The target is 3-dehydroquinate synthase from Muribaculaceae, an enzyme of the shikimate pathway. Its site is a largely helical patch with an adjoining loop, where hydrophobic side chains lie among serines and charged residues.

Target sequence: MKEKRLITNGKTVSVLYMGDSLGEIARKISGIPCSSVHVIIDRNAAEPTERLFPGFLDRICGKPIFFDATEHNKTLSEAERICRELERAGADRDSLIVAIGGGITTDMAGFVSSVYRRGVRAVFVPTTLLAQVDAAIGGKNGVNLDGRKNMIGTVRQPLATFLCTGYIPLMHSDLLSAGLAEMLKIFMIMSPKDYDAAVKMFSVRHAALSRMDGGLPGKMPSKSLQESWMASFADLIFSAASMKIDIVAEDQFEHGRRELLNLGHTFAHAIECVTRGAVPHGRAVAEGIMLAARAGAIMGITDPAFSYRIENDFNTCGIVGEGGACDKTIKPSGLLPVMLEDKKKHGDRIHLVIPKTLGDVVSVPVTESGLKKILSEI

Starting 64-residue minibinder: MSKKEFIRELFKLYLNNDYKKAKKLLKEQIKDDKELQEEYEKLKKMPPNDFFIRMLKIFYFMED

All structures and binding effects here are computed with a model, not measured. Residues numbered up to 64 belong to the binder, and higher numbers to the target. The starting design is the current lead until a mutant replaces it.

Problem. Binder Lys4 forms a salt bridge with target Glu227, Ile7 touches Ser224 and Leu225, and Tyr60 rests against Ala208, Pro221 and Leu225. Suppose K4L, I7V and Y60L are introduced. What happens to binding?

Solution. It is predicted to weaken. The mutant cannot be placed reliably on the target. Losing a charge and shrinking two contacting side chains could each contribute.

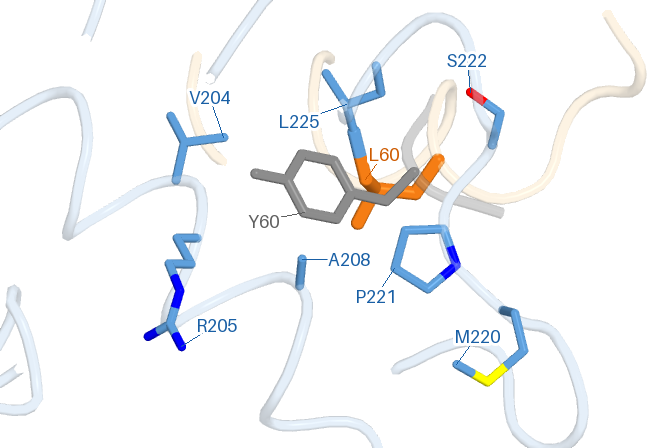
Y60L near target Ala208, Pro221 and Leu225, with the old side chain gray, the new one orange and target residues blue. These views use one predicted model apiece and draw its polar contacts as dashes; only those that persist from model to model count as bonds in the text.

Problem. Tyr60, on helix 4, also shares a backbone hydrogen bond with Ser222. If Y60F alone is made, is the result stronger or weaker?

Solution. Stronger in the prediction, so it becomes the current lead. Phe60 keeps tyrosine's contacts and adds Val204. Dropping the hydroxyl probably suits these nonpolar surroundings.

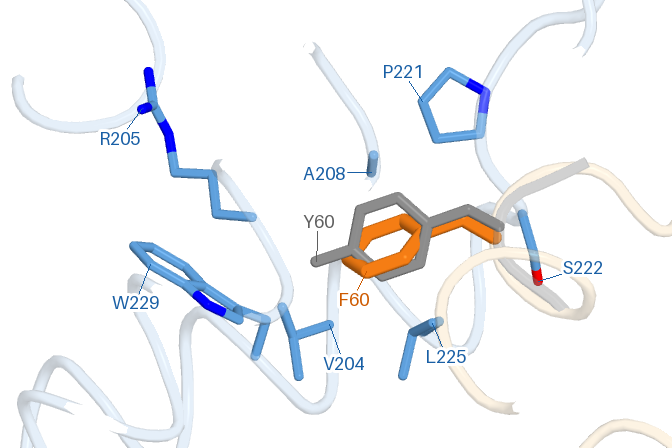
Y60F among target Val204, Ala208, Pro221 and Leu225.

Problem. One turn away, Leu56 leans on Val204. Is the L56F version a better binder than the current lead?

Solution. Yes, as modelled, and the edit is kept. Phe56 still meets Val204, perhaps covering it more fully. Elsewhere, Asn49 gains a hydrogen bond to Lys200 and Lys57 a salt bridge with Asp213, while Tyr14 loses its backbone bond to Lys200.

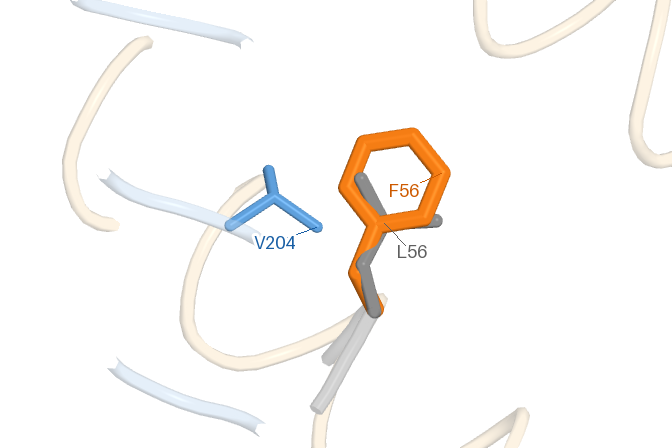
L56F beside target Val204.

Problem. Asn49, on helix 4, now hydrogen-bonds to Lys200. If only mutants that improve binding are worth making, does N49Y qualify?

Solution. It does not; predicted binding falls sharply. Tyr49 lies against Lys200 and bonds to Ser203 instead. Tyr14 regains its backbone bond, but Leu15 loses touch with Lys200 and Asn17 its bond to Asp196. The bulky ring may disturb this polar network.

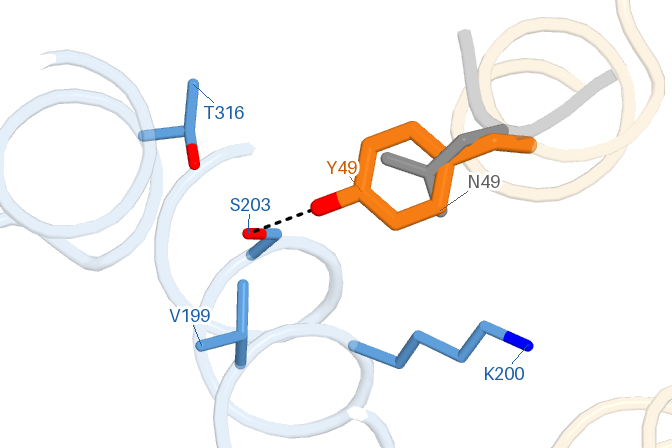
N49Y beside target Lys200 and Ser203.

Problem. Ile7, on helix 1, contacts Leu225. Is the I7H mutant stronger or weaker than the current lead?

Solution. It is computed to be stronger and is carried forward. His7 touches both Ser224 and Leu225, hydrogen-bonding to the serine and to the leucine's backbone. These bonds apparently outweigh the loss of the Asn17–Asp196 and Lys57–Asp213 pairings.

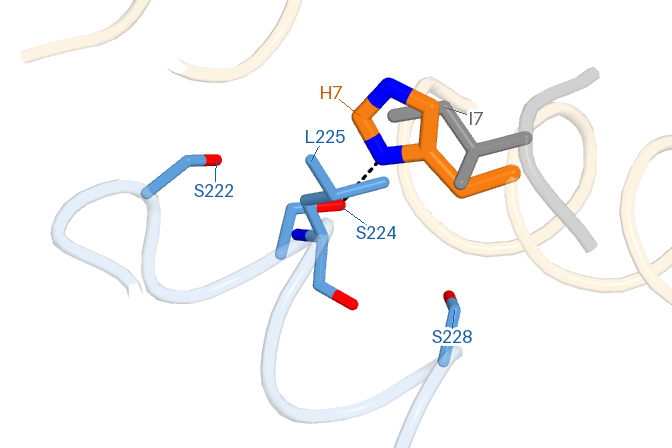
I7H beside target Ser224 and Leu225.

Problem. Along the helix from His7, Phe11 nestles against Met201, Val204, Leu225, Ser228 and Trp229, and Tyr14 against Lys200 and Val204. What happens if H7A, F11M and Y14F are introduced together?

Solution. Binding is expected to weaken greatly, and no dependable arrangement of the complex emerges. Removing histidine's hydrogen bonds and a well-surrounded aromatic ring is plausibly costly, but the edits' shares cannot be separated.

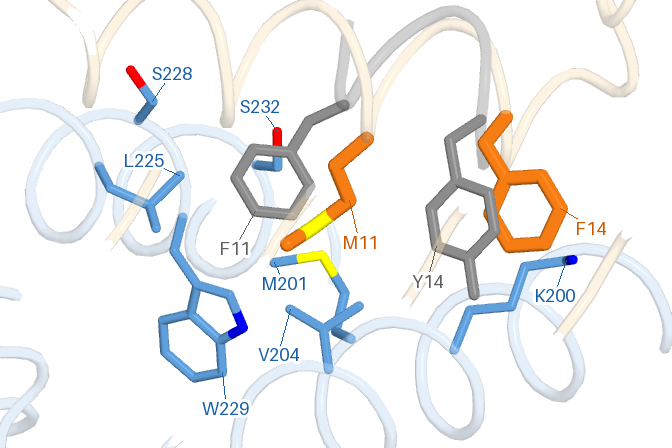
F11M and Y14F, laid onto the earlier design's pose, near target Lys200, Val204 and Trp229.

Problem. Phe11 and Tyr14 have those same partners, while Phe60 touches Ala208 and Leu225. Would F11V, Y14F and F60L make a stronger or weaker binder?

Solution. Far weaker, by prediction. The binder's position is again uncertain. Replacing two rings with smaller aliphatic groups may leave the hydrophobic centre underfilled, though an effect of Y14F cannot be excluded.

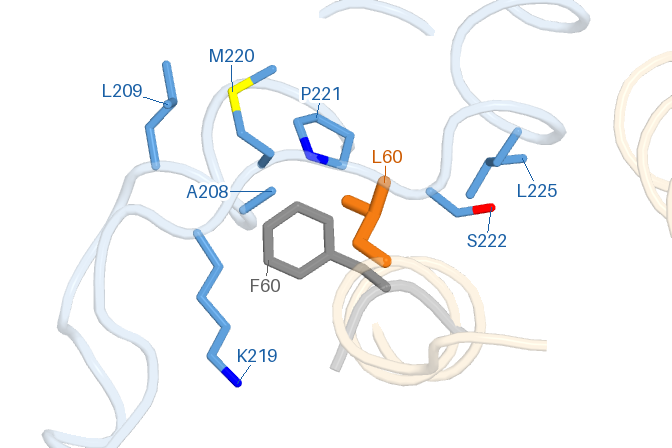
F60L near target Ala208, Pro221 and Leu225.

Problem. Lys3 only grazes Ser224, Phe61 hardly reaches Arg211, and Met62, in the binder's tail, has no lasting target contact. Is a version with K3L, F61E and M62Q better?

Solution. Yes, it is the better predicted binder, and all three edits stay. Leu3 and Glu61 merely brush Ser224 and Pro221, respectively, but Gln62 bonds to Ser222, backbone to backbone. Phe60 gains contact with Trp229, and Asp64 with Ser224. The tail may sit better, though no single edit can be credited.

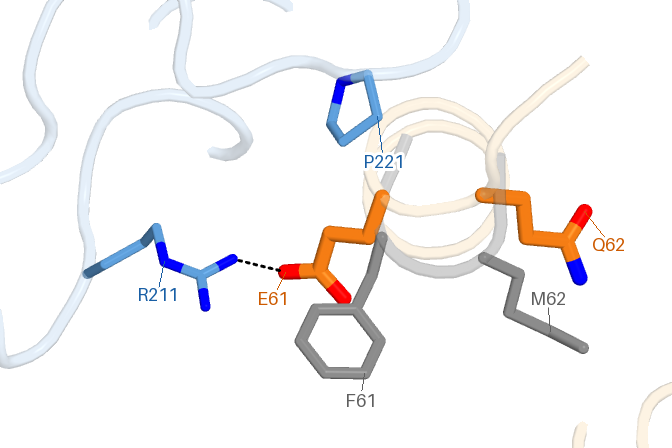
F61E and M62Q near target Arg211 and Pro221.

Problem. Phe60 now lies among Val204, Ala208, Met220, Leu225, Gln226 and Trp229. Does F60Q qualify as an improvement?

Solution. No, modelled binding goes down. Gln60 reaches only Ala208, Pro221 and Leu225. Positions 60, 62 and 64 lose their hydrogen bonds to Ser222, although Glu63 gains one. A polar amide is probably a poor substitute for a ring in this greasy pocket.

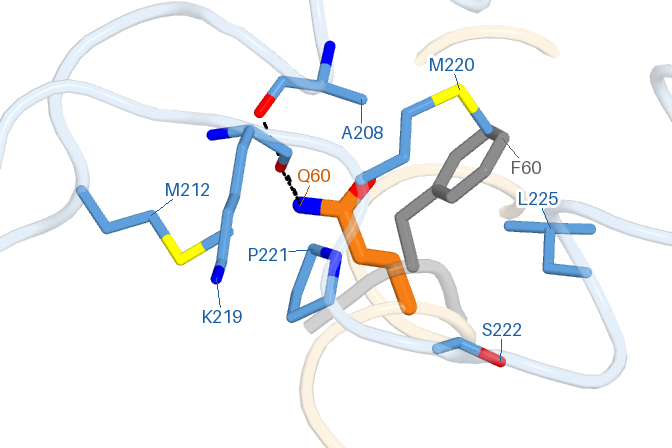
F60Q near target Ala208, Pro221, Ser222 and Leu225.

Problem. On helix 4, Arg54 has no consistent target partner, while Lys57 touches Ala207 and hydrogen-bonds to its backbone. Is the mutant with R54Q and K57A stronger or weaker?

Solution. Stronger, the model predicts, making it the current lead. Ala57 fits against Ala207 and Ala208, and Gln54 skims Ala207 and Arg211. Ile53 picks up Val204 and Glu61 meets Arg211, while Phe11 loses Met201. Removing two long, positive side chains near Arg211 may ease crowding or repulsion.

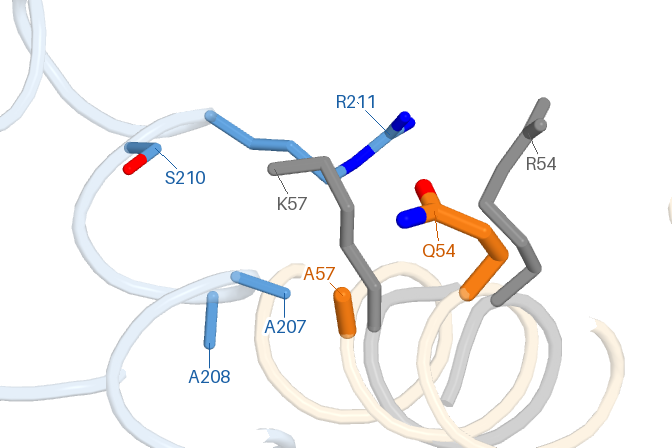
K57A and R54Q near target Ala207, Ala208 and Arg211.

Problem. Glu61 touches Met212 and forms a salt bridge with Arg211. Suppose E61S is introduced. What happens to binding?

Solution. Little change is predicted, so the current lead stands. Ser61 gives up the bridge and only brushes Met212 and Pro221. The bridge may be worth little because water competes for charges at an interface's edge.

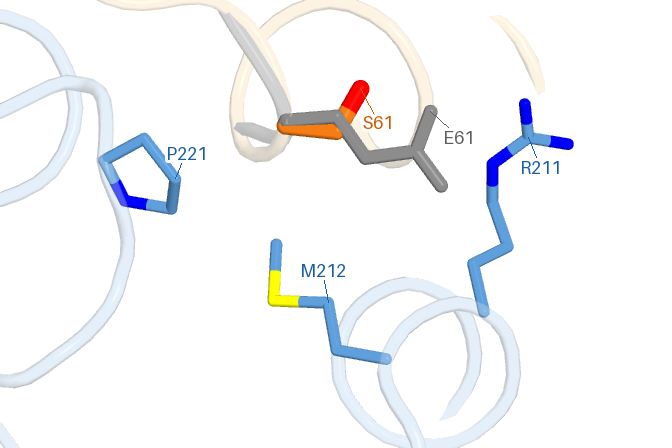
E61S near target Arg211, Met212 and Pro221.

Problem. Tyr19, on helix 2, hydrogen-bonds to Lys200, and Phe60 occupies the pocket reaching Trp229. With Y19S and F60Y, is the result stronger or weaker?

Solution. Much weaker in the calculation, with no trustworthy binding geometry. Serine may be too short to reach Lys200, and Tyr60 restores a hydroxyl disfavored earlier. Either or both could be responsible.

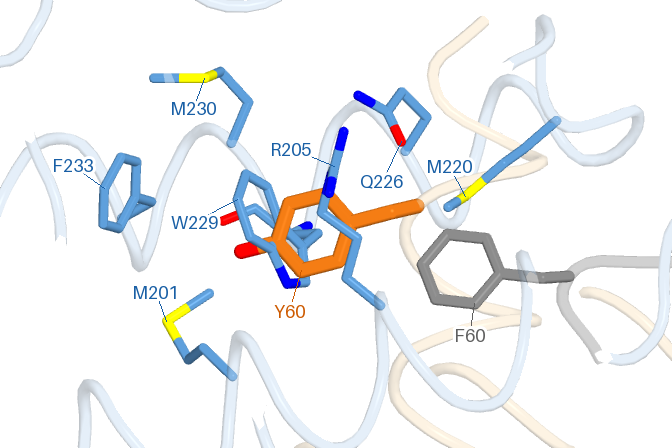
F60Y, laid onto the earlier design's pose, near target Met220, Gln226 and Trp229.

Problem. His7 hydrogen-bonds to Ser224 and the backbone of Leu225. Is the H7M version a better binder?

Solution. No, it is predicted to be far poorer. Met7 still touches Leu225 but makes neither bond, and Phe60 loses Trp229. Hydrophobic contact alone seems unable to replace histidine's polar ring.

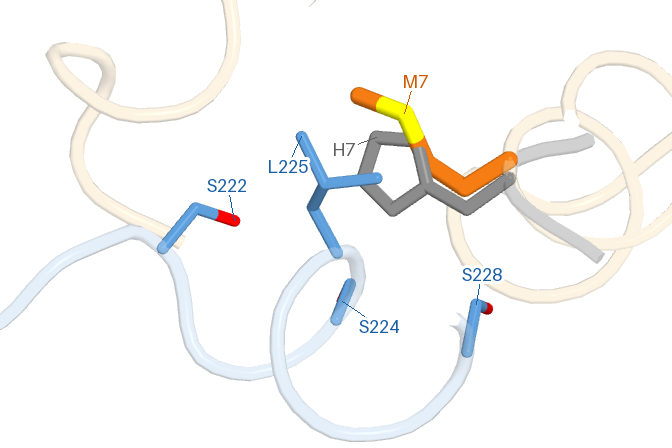
H7M beside target Ser224 and Leu225.

Problem. Leu15, on helix 1, covers Ala197, Lys200 and Met201, while Ile53, on helix 4, meets Ser203 and Val204. Does L15M with I53L qualify as an improvement?

Solution. It does not; computed binding drops steeply. Both new residues keep the same partners, so their contacts do not explain the drop. Farther off, His7 loses packing against Ser224 and Asp64 trades its Ser222 bond for one to Ser224, possibly reflecting a shifted fit.

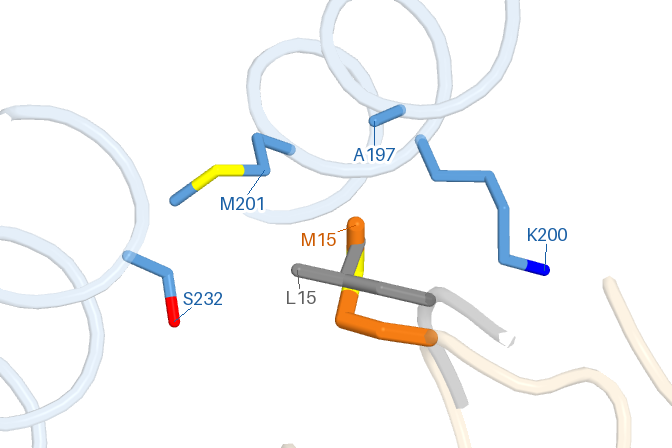
L15M beside target Ala197, Lys200 and Met201.

Problem. Leu3 grazes Ser224, Phe56 contacts Val204 and Leu225, and Ala57 faces Ala207 and Ala208. Is the mutant with L3A, F56Y and A57L stronger or weaker?

Solution. Far weaker, as modelled. All three positions retain their partners and Leu57 adds Arg211, yet His7 and Asn49 lose their hydrogen bonds to the target. Extra bulk on helix 4 may displace the binder, at a cost that new backbone bonds from Lys4 and Tyr14 do not repay.

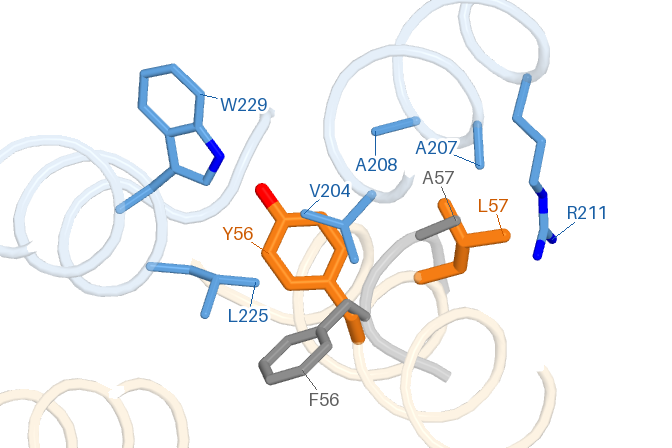
A57L and F56Y near target Val204, Ala207, Arg211 and Leu225.

Problem. His7 both touches and hydrogen-bonds to Ser224 and Leu225. Suppose H7A is introduced alone. What happens to binding?

Solution. It is expected to weaken. Ala7 scarcely reaches Ser224 and Ser228, Phe56 loses Leu225, and Gln62 loses its bond to Ser222. The missing histidine bonds are again a likely cause. The milder penalty here suggests that F11M and Y14F, as a pair, added to the earlier loss.

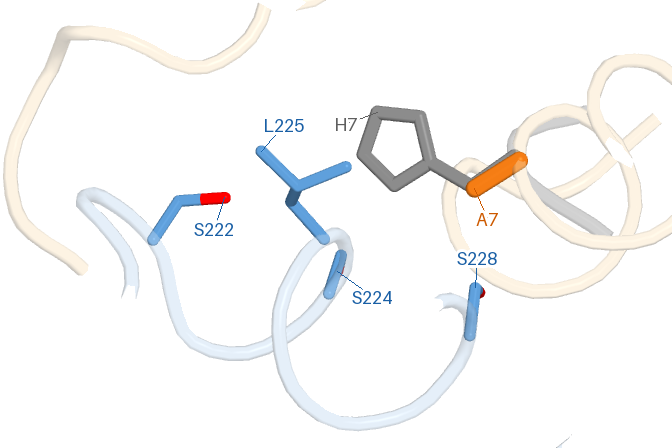
H7A near target Ser224, Leu225 and Ser228.

The best design carries K3L, I7H, R54Q, L56F, K57A, Y60F, F61E and M62Q. It is predicted to bind far better than the start, with a confidently modelled interface.

Final sequence: MSLKEFHRELFKLYLNNDYKKAKKLLKEQIKDDKELQEEYEKLKKMPPNDFFIQMFAIFFEQED

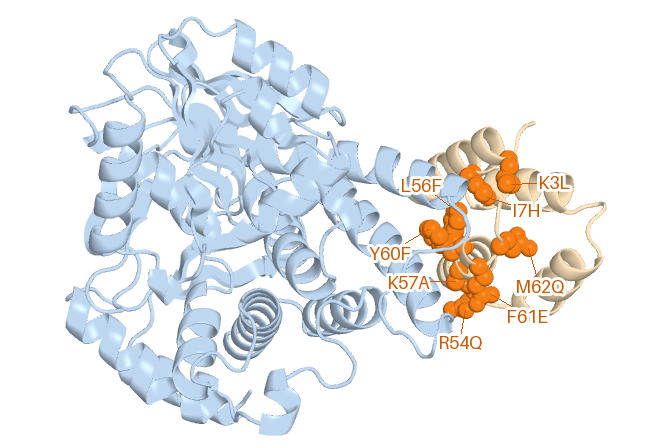
The final complex, with the target pale blue, the binder pale orange and side chains that differ from the start as orange spheres.

The predictions favor an aromatic, nonpolar centre, with Phe11, Phe56 and Phe60 together covering target Val204, Leu225 and Trp229. Single edits support Phe56 and Phe60, while the case for Phe11 rests on its contacts and on combined edits. On either side, they favor hydrogen bonds: Asn17, Tyr19 and Asn49 to Lys200, and His7 and the tail to the stretch from Ser222 to Leu225. Combined edits also point to a small residue at 57, a neutral one at 54, and keeping Leu15 and Ile53, whereas position 61 accepts glutamate or serine. The predictions disfavor polar groups at 60, nonpolar replacements for His7, a bulky ring at 49 and smaller side chains in the aromatic centre.